Substitutions in an antibody Fv against a Myxococcia acyl carrier protein

The target was an acyl carrier protein from Myxococcia, possibly one domain of a longer chain. Proteins of this family are small helical carriers of the growing chain in fatty acid and polyketide synthesis. The site combined the N-terminal helix, the end of a later helix and the loop that follows it. All structures and outcomes here were computed, and none was checked by experiment.

Target sequence: MHTDEQIITLFKEAVKEVDTGTKVGDVTMATELSSLGLDSVMTMEVIGVMEEKLNIRFPDEDLATIKRMGDLAGLVRKLS

Starting Fv: VH: QVQLVQSGAEVKKPGSSVKVSCKASGYTFSSYASHWVRQAPGQGLEWMGWILPFADMTQYNEKFKGRVTITADKSTSTAYMELSSLRSEDTAVYYCARLTNKDGYWGQGTTVTVSS VL: DIQMTQSPSSLSASVGDRVTITCKASQNIDNRVAWYQQKPGKAPKSLISSATTLQSGVPSRFSGSGSGTDFTLTISSLQPEDFATYFCQQQFDGKVTFGQGTKVEIK

Co-folded model of the target and the binder:
Amino acid sequence: MHTDEQIITLFKEAVKEVDTGTKVGDVTMATELSSLGLDSVMTMEVIGVMEEKLNIRFPDEDLATIKRMGDLAGLVRKLS
Amino acid sequence: QVQLVQSGAEVKKPGSSVKVSCKASGYTFSSYASHWVRQAPGQGLEWMGWILPFADMTQYNEKFKGRVTITADKSTSTAYMELSSLRSEDTAVYYCARLTNKDGYWGQGTTVTVSS
Amino acid sequence: DIQMTQSPSSLSASVGDRVTITCKASQNIDNRVAWYQQKPGKAPKSLISSATTLQSGVPSRFSGSGSGTDFTLTISSLQPEDFATYFCQQQFDGKVTFGQGTKVEIK
């Protein structure tokens, strides 16, 4: 099972791959994804990078419920 | 051009271990999972696991129950697969591969023969 | 775990024939299927990704179709160099599962 630290590291790397100019600060499970300076298009691109790296597919209905990093981490674990 | 080059063939006795290497070039090694897949003589492909080096994330096929360890050395762009407590049924060709939802690249394979 | 059931296990066909190989997933996996060709003594070669996307350098006689649970690899006009074993592969659940393979023999 993937740890919180591993999932956060993956998320930060995915953000960097989508836009090298966007820097996210400290991220915890409580961090709201909307607070990270990502618009909705960039967020979906970050999700796509995570899918590619983890070899998983996020269902659209599950993605619509994600607000915080912890929600995303939970979904990664559920789908792995 | 993506290239995966594996270490040479091995002959092993039952109960020993084998460690196969896979040197990657032509892409950012740490950014992609390195997969290990084996194929016993006359059989299909059997996935063993992957490692994603930048996050030190691994996923394993439960069949191997801790007999397999997959590691990576980012400084040499090399993935490793170590299989312990070898049995005759572990005789196979072992492949490393970069498998994504967009493409798949494979090493040339490493024959491991386990015999008394 | 997701099972990939591939059929037929083997087939014989003549040059010029249309060949279809099917793969059925044990659950919905969207389009997360790849197809590989393997010739004796060689590593698998990527043919199709994401169910339908033809890989670079692969002849256009190869095509993939399907989504959900049922997927098909088609060779529209079989050539002598297409003698090989073909595998489907899922990549939906963070793991990898291969079909058991289809051996295509040329008459």

Binder residues carry H: for the heavy chain or L: for the light chain, and unprefixed residues belong to the target. Numbering is sequential along each chain and follows no antibody scheme.

In the starting model, CDR-H2 lay against His2, Gln6, Thr9, Leu10, Glu13, Lys53 and Leu54, while H:Thr100 of CDR-H3 rested on Glu52. CDR-L3 hydrogen-bonded to Asn55 and Arg57, and CDR-L1 formed salt bridges from L:Asp30 to Arg57 and from L:Arg32 to Glu51. Each mutant was compared with the template, meaning the best design up to that point, beginning with this Fv.

The first mutant, H:S31T+H:T100H, was expected to reduce affinity greatly. H:Ser31 had made a backbone hydrogen bond to Lys53, and H:Thr100 had packed against Glu52. In the shifted pose, the new threonine lay on Gly48, the histidine only grazed Val18 and Asp19, and H:Phe54 lost Lys53. The added bulk may have displaced the Fv, though neither substitution could be blamed alone.

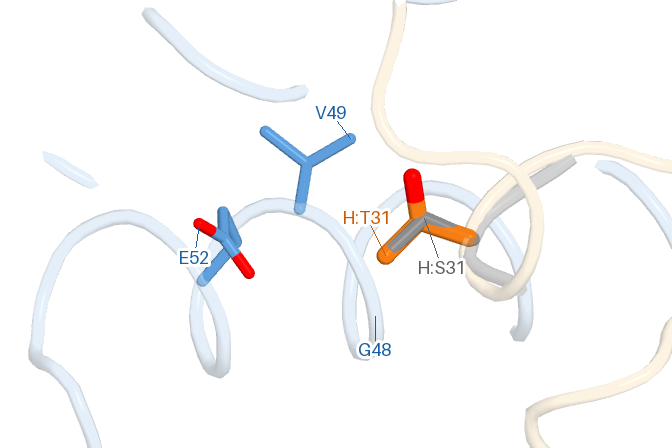
H:S31T near Gly48, Val49 and Glu52, with the old binder laid onto the new pose, the old side chain gray, the new one orange and target residues blue. Dashes in these pictures mark polar contacts in a single prediction; the discussion ignores those that don't recur across predictions.

L:D30L, in CDR-L1, was expected to cause a large drop in affinity. Leucine packed on Arg57 but could not form the aspartate's salt bridge, and nearby L:Arg32 lost its own bridge to Glu51. A bulky hydrophobic group may have disturbed this charged cluster beyond simply removing a charge.

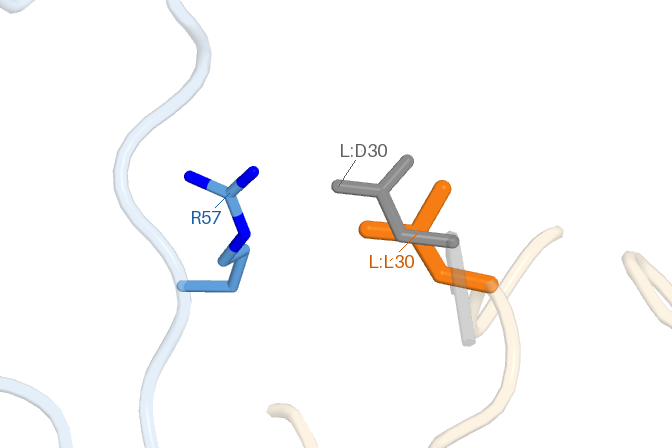
L:D30L beside Arg57.

For L:D93R, in CDR-L3, the expected loss of affinity was also large. The aspartate had only brushed Asn55, Ile56, Leu79 and Ser80. Arginine reached the backbone of Lys78 with a hydrogen bond and packed on Leu79, but the L:Arg32 bridge to Glu51 disappeared. The new contacts apparently did not make up for the disruption elsewhere.

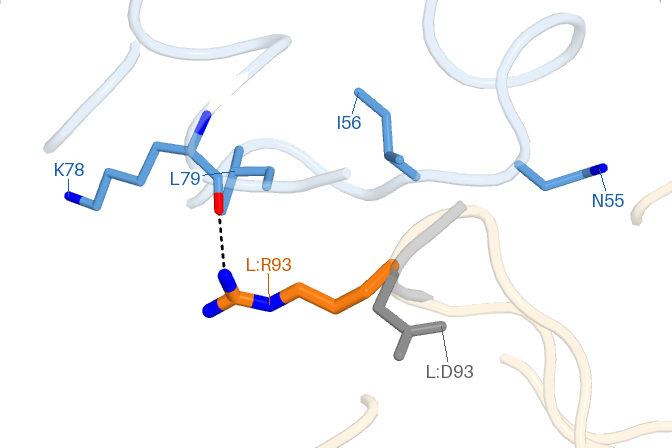
L:D93R with Asn55, Ile56, Lys78 and Leu79.

H:L52M+H:T100F was expected to reduce affinity severely. The original residues had packed on Lys53 and Glu52, respectively, at the end of the later helix. The mutant could not be placed reliably on the target, so there were no new contacts to interpret and no way to apportion the effect.

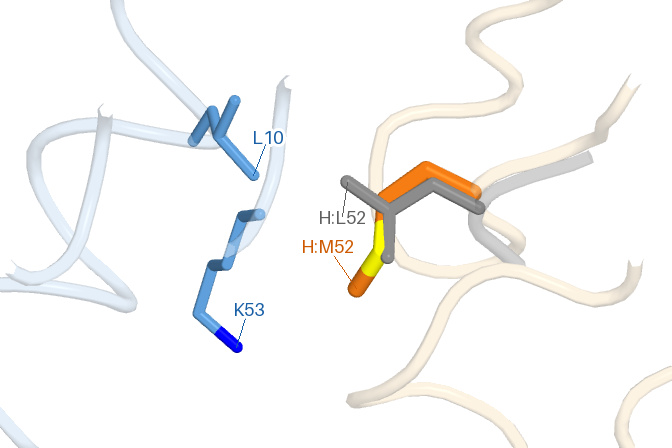
H:L52M with Leu10 and Lys53.

L:Q91G+L:V96I, both in CDR-L3, was expected to enhance affinity and became the template. Glycine gave up the glutamine's hydrogen bond to Asn55, while isoleucine, like valine, scarcely reached that residue. Elsewhere, H:Leu99 gained a backbone hydrogen bond to Asn55, and H:Phe54 came away from Leu10 and Lys53. Removing the glutamine may have let Asn55 settle against CDR-H3, but the two substitutions were never tested separately.

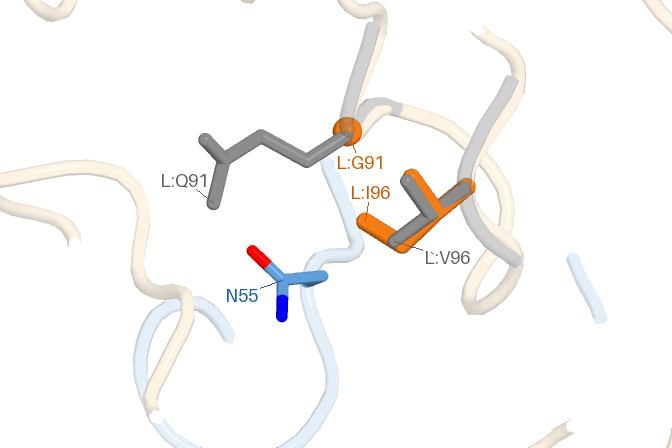
L:Q91G+L:V96I around Asn55.

With H:T100Y+L:G94D, affinity was expected to fall. The packing of H:Thr100 on Glu52 and the backbone-to-backbone hydrogen bond from L:Gly94 to Asn55 both vanished. The Fv took a different pose, with tyrosine skimming Val18, Asp19 and Asp39, and aspartate skimming Ser40 and Val41. Either larger side chain could have crowded the original site.

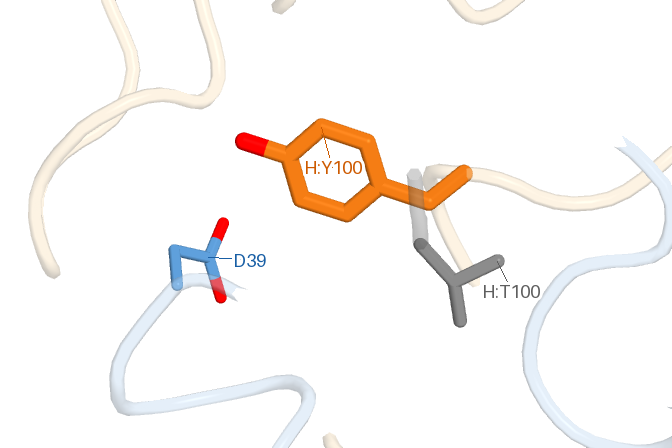
H:T100Y near Asp39, with the old binder laid onto the new pose.

L:D30S was expected to leave affinity essentially unchanged, and the template was kept. Serine lost both the salt bridge and the packing with Arg57, retaining only a faint contact. The bridge therefore seemed dispensable, and the earlier leucine result more likely reflected size or hydrophobicity than the missing charge.

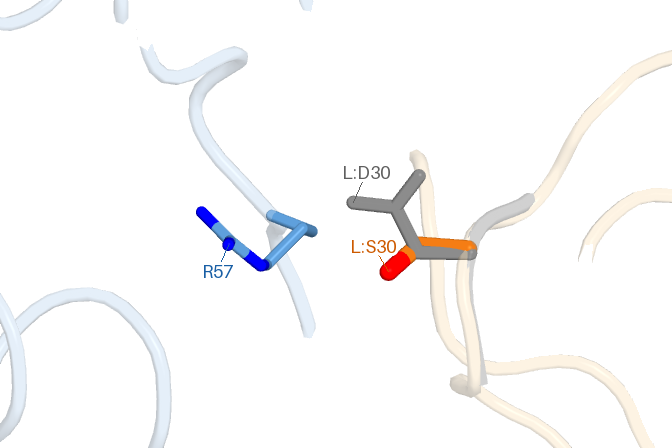
L:D30S beside Arg57.

A steep reduction in affinity was expected from L:D93Q. In this template, L:Asp93 made a main-chain hydrogen bond with Asn55. Glutamine preserved it, packed on Ile56 and Leu79, and bonded to the backbone of Arg57. However, the hydrogen bonds from H:Leu99 to Asn55 and from L:Phe92 to Arg57 were lost. As with arginine, a longer side chain seemed to gain contacts at its neighbors' expense.

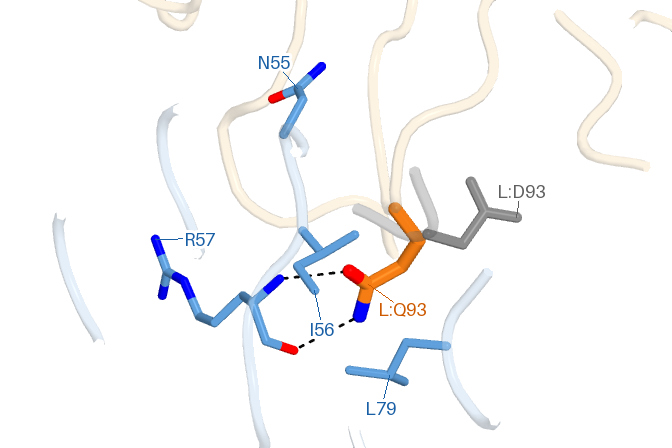
L:D93Q with Asn55, Ile56, Arg57 and Leu79.

H:M57V, in CDR-H2, was expected to lower affinity sharply. Methionine had packed against His2, Gln6, Leu10 and Leu54, linking the N-terminal region to the later helix. With valine, the prediction found no trustworthy arrangement of the complex. A short, branched side chain probably could not span the surface that flexible methionine covered.

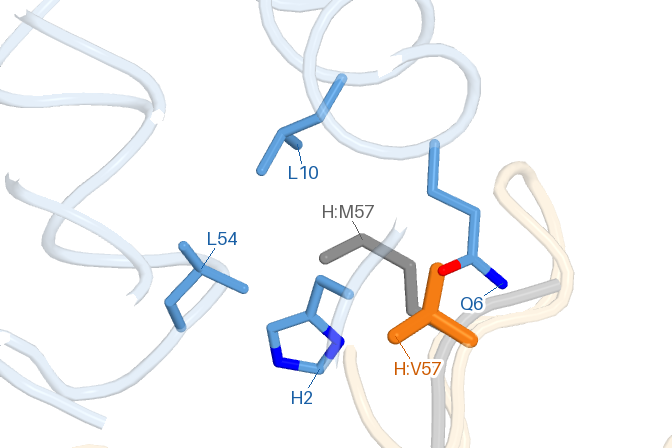
H:M57V laid onto the earlier design's pose, with His2, Gln6, Leu10 and Leu54.

The mutant H:W50H+L:D93Y was expected to lose a great deal of affinity. H:Trp50 had covered His2 and Leu54, and L:Asp93 had bonded to the Asn55 backbone, but the mutant's placement was too uncertain to read. Histidine offers less hydrophobic surface than tryptophan, and tyrosine is much larger than aspartate, so either could have been responsible.

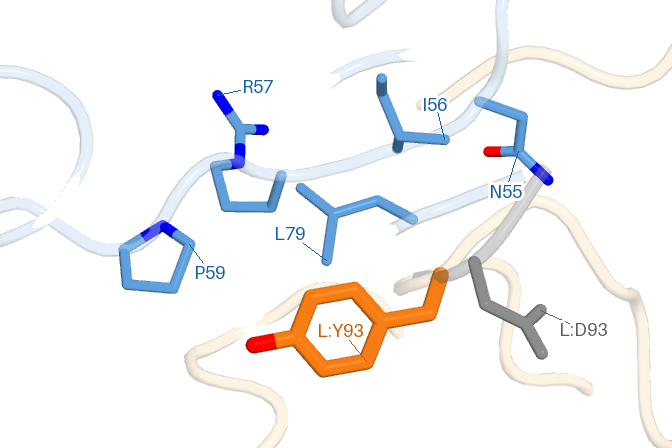
L:D93Y with Asn55, Ile56, Arg57, Pro59 and Leu79.

H:A55S+L:D93S was expected to reduce affinity substantially. H:Ser55 kept the alanine's packing on Thr9 and added a backbone hydrogen bond to Gln6, while H:Gln59 gained contact with Ser80. L:Ser93, however, lost the main-chain bond to Asn55. That loss may have mattered, but the contacts did not account well for so large an effect.

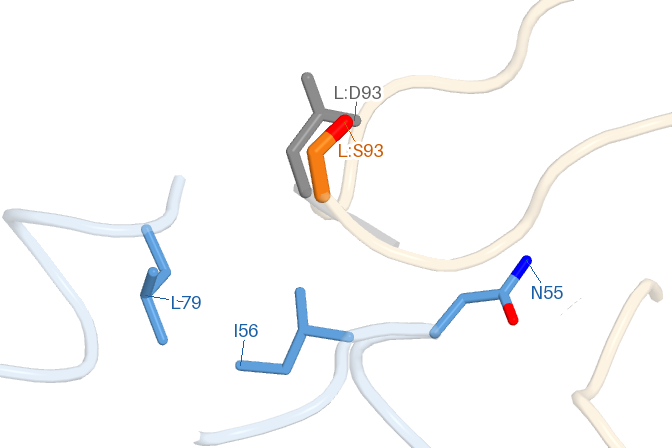
L:D93S with Asn55, Ile56 and Leu79.

For H:N101V, in CDR-H3, lower affinity was expected. Asparagine had made only marginal contact with Glu52 and Asn55, and valine only with Glu52. The damage appeared elsewhere: H:Leu99 lost its bond to Asn55, H:Thr100 left Glu52, and L:Arg32 lost its bridge to Glu51. The asparagine may have supported a loop shape that valine, branched close to the backbone, did not favor.

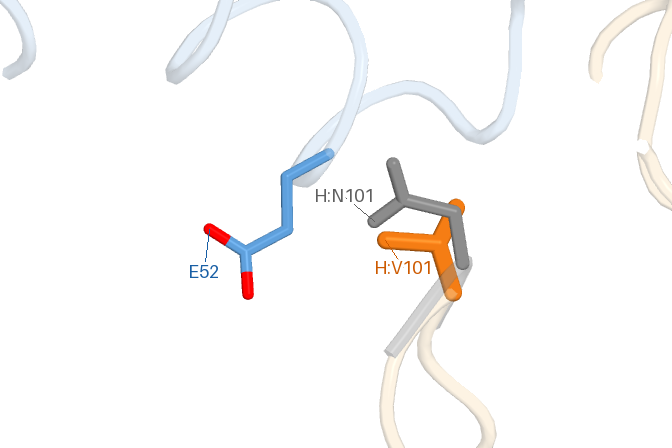
H:N101V near Glu52.

H:S31N+L:G91H was expected to weaken affinity. Asparagine retained the serine's backbone hydrogen bond to Lys53, and histidine packed on Asn55, which glycine had hardly touched, but the pose shifted. Refilling the space beside Asn55 was a plausible cause, although the heavy-chain substitution could also have contributed.

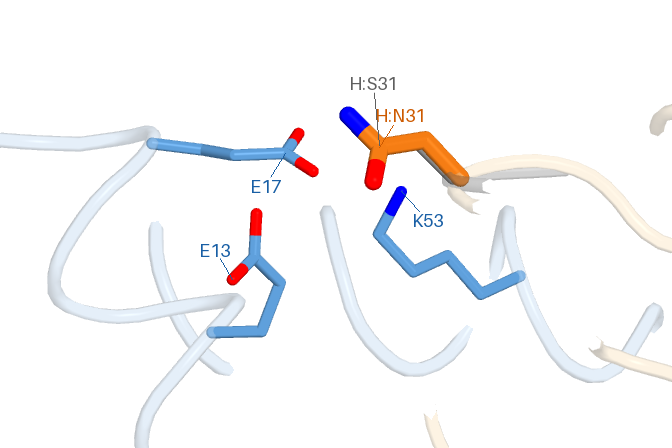
H:S31N with Glu13, Glu17 and Lys53.

No appreciable change in affinity was expected from H:T58Q, and it was not carried forward. Threonine and glutamine both made only glancing contact with His2. This CDR-H2 position appeared to lie at the rim, where one polar side chain served about as well as the other.

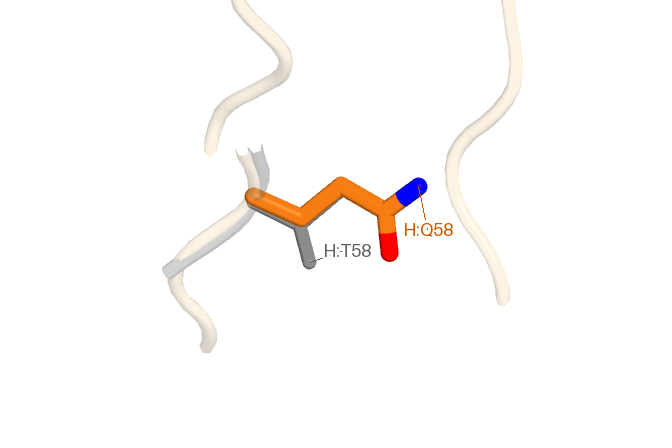
H:T58Q, with no target residue close enough to be drawn.

H:F54S, in CDR-H2, was expected to enhance affinity, and this mutant became the template. Phenylalanine had by now been packing only on Thr9 and Glu13. Serine traded that packing for a hydrogen bond to Glu13. A small hydroxyl probably suited this polar face of the helix better than an aromatic ring, which cannot donate a conventional hydrogen bond to a carboxylate.

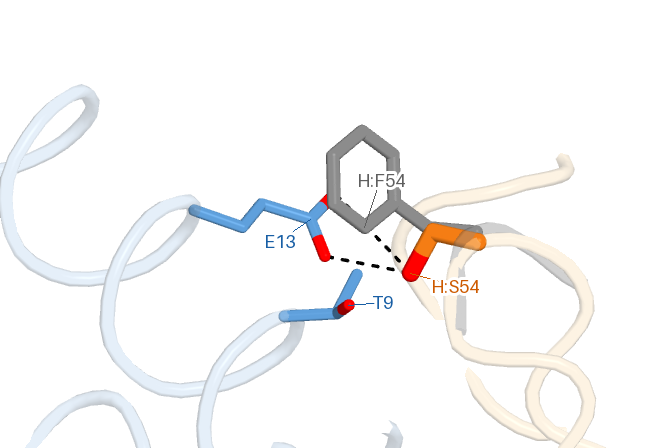
H:F54S with Thr9 and Glu13.

With L:D93N, affinity was expected to stay about level, so the template stood. The aspartate was again only lightly touching the target in this template, and asparagine restored the main-chain bond to Asn55 without a clear benefit. Asparagine closely resembles aspartate in outline, which suggested that shape mattered more here than negative charge.

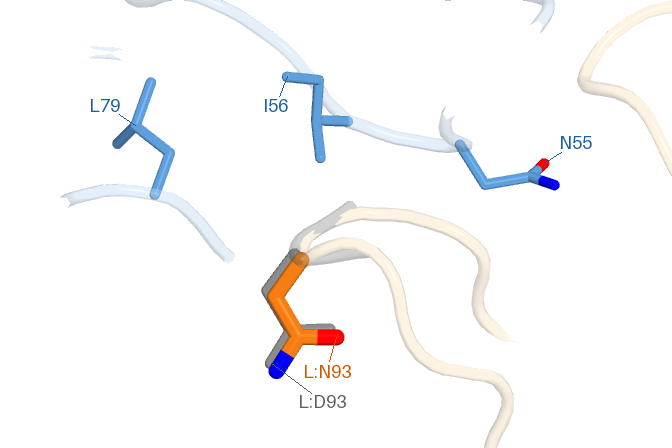
L:D93N with Asn55, Ile56 and Leu79.

An enhancement of affinity was expected from H:L52I, which was adopted. In the template, leucine had only grazed Leu10, Lys53 and Leu54, whereas isoleucine packed on Leu10 and Lys53. H:Tyr32 also gained a hydrogen bond to Glu17 and packing on Glu17 and Glu52, while H:Ser31 lost a hydrogen bond to Glu13 and H:Met57 lost Leu54. Moving the branch point probably improved the fit between the two helices and reseated CDR-H1.

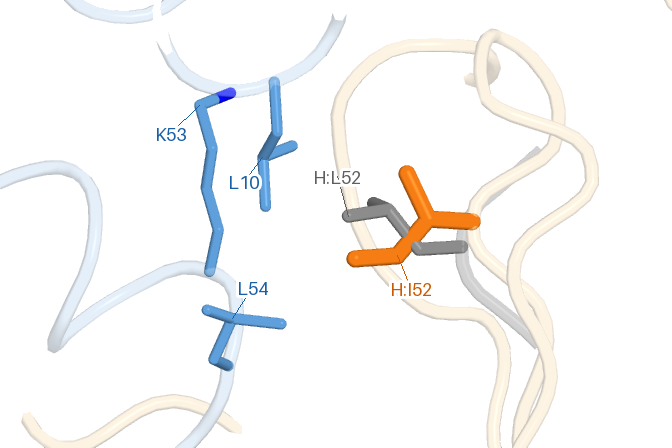
H:L52I with Leu10, Lys53 and Leu54.

The best design overall carried H:L52I+H:F54S+L:Q91G+L:V96I. It was expected to have much higher affinity than the starting Fv, and its interface was predicted with confidence.

Final Fv: VH: QVQLVQSGAEVKKPGSSVKVSCKASGYTFSSYASHWVRQAPGQGLEWMGWIIPSADMTQYNEKFKGRVTITADKSTSTAYMELSSLRSEDTAVYYCARLTNKDGYWGQGTTVTVSS VL: DIQMTQSPSSLSASVGDRVTITCKASQNIDNRVAWYQQKPGKAPKSLISSATTLQSGVPSRFSGSGSGTDFTLTISSLQPEDFATYFCQQGFDGKITFGQGTKVEIK

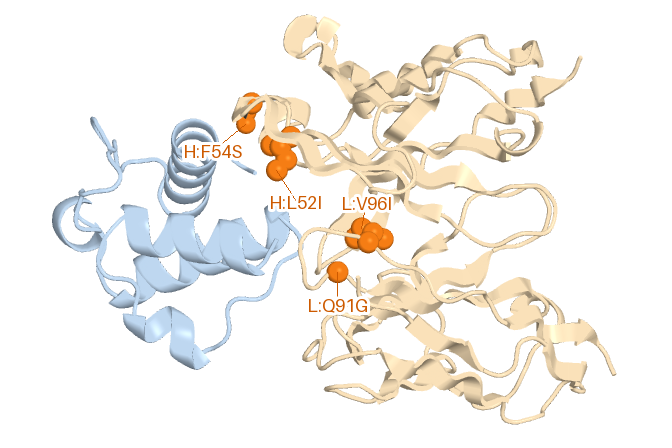
The whole final complex, with the target pale blue, the binder pale orange and the side chains that differ from the start as orange spheres.

On the helices, the predictions favored hydrophobic side chains over the nonpolar surface and hydrogen-bond donors or a positive charge facing the glutamates. H:Met57 supplied long, flexible cover for His2, Gln6, Ile7 and Leu10, branched H:Ile52 fitted against Leu10 and Lys53, and H:Trp50 covered Leu54. Around them, the hydroxyls of H:Ser54 and H:Tyr32 suited Glu13 and Glu17, and H:Lys102 paired with Glu52. L:Arg32 paired with Glu51, a bridge whose loss accompanied lower expected affinity whenever it was noted.

At the loop, the predictions favored room for backbone hydrogen bonds: H:Leu99, L:Asp93 and L:Gly94 to Asn55, and L:Phe92 to Arg57. That meant glycine at L:91, tested together with isoleucine at L:96, aspartate or asparagine at L:93, and a small polar residue at L:30. They disfavored valine at H:57 or H:101, leucine at L:30, and long side chains at L:93, even when these added contacts. Rings at H:100 also appeared best avoided, although each was tried only alongside another substitution.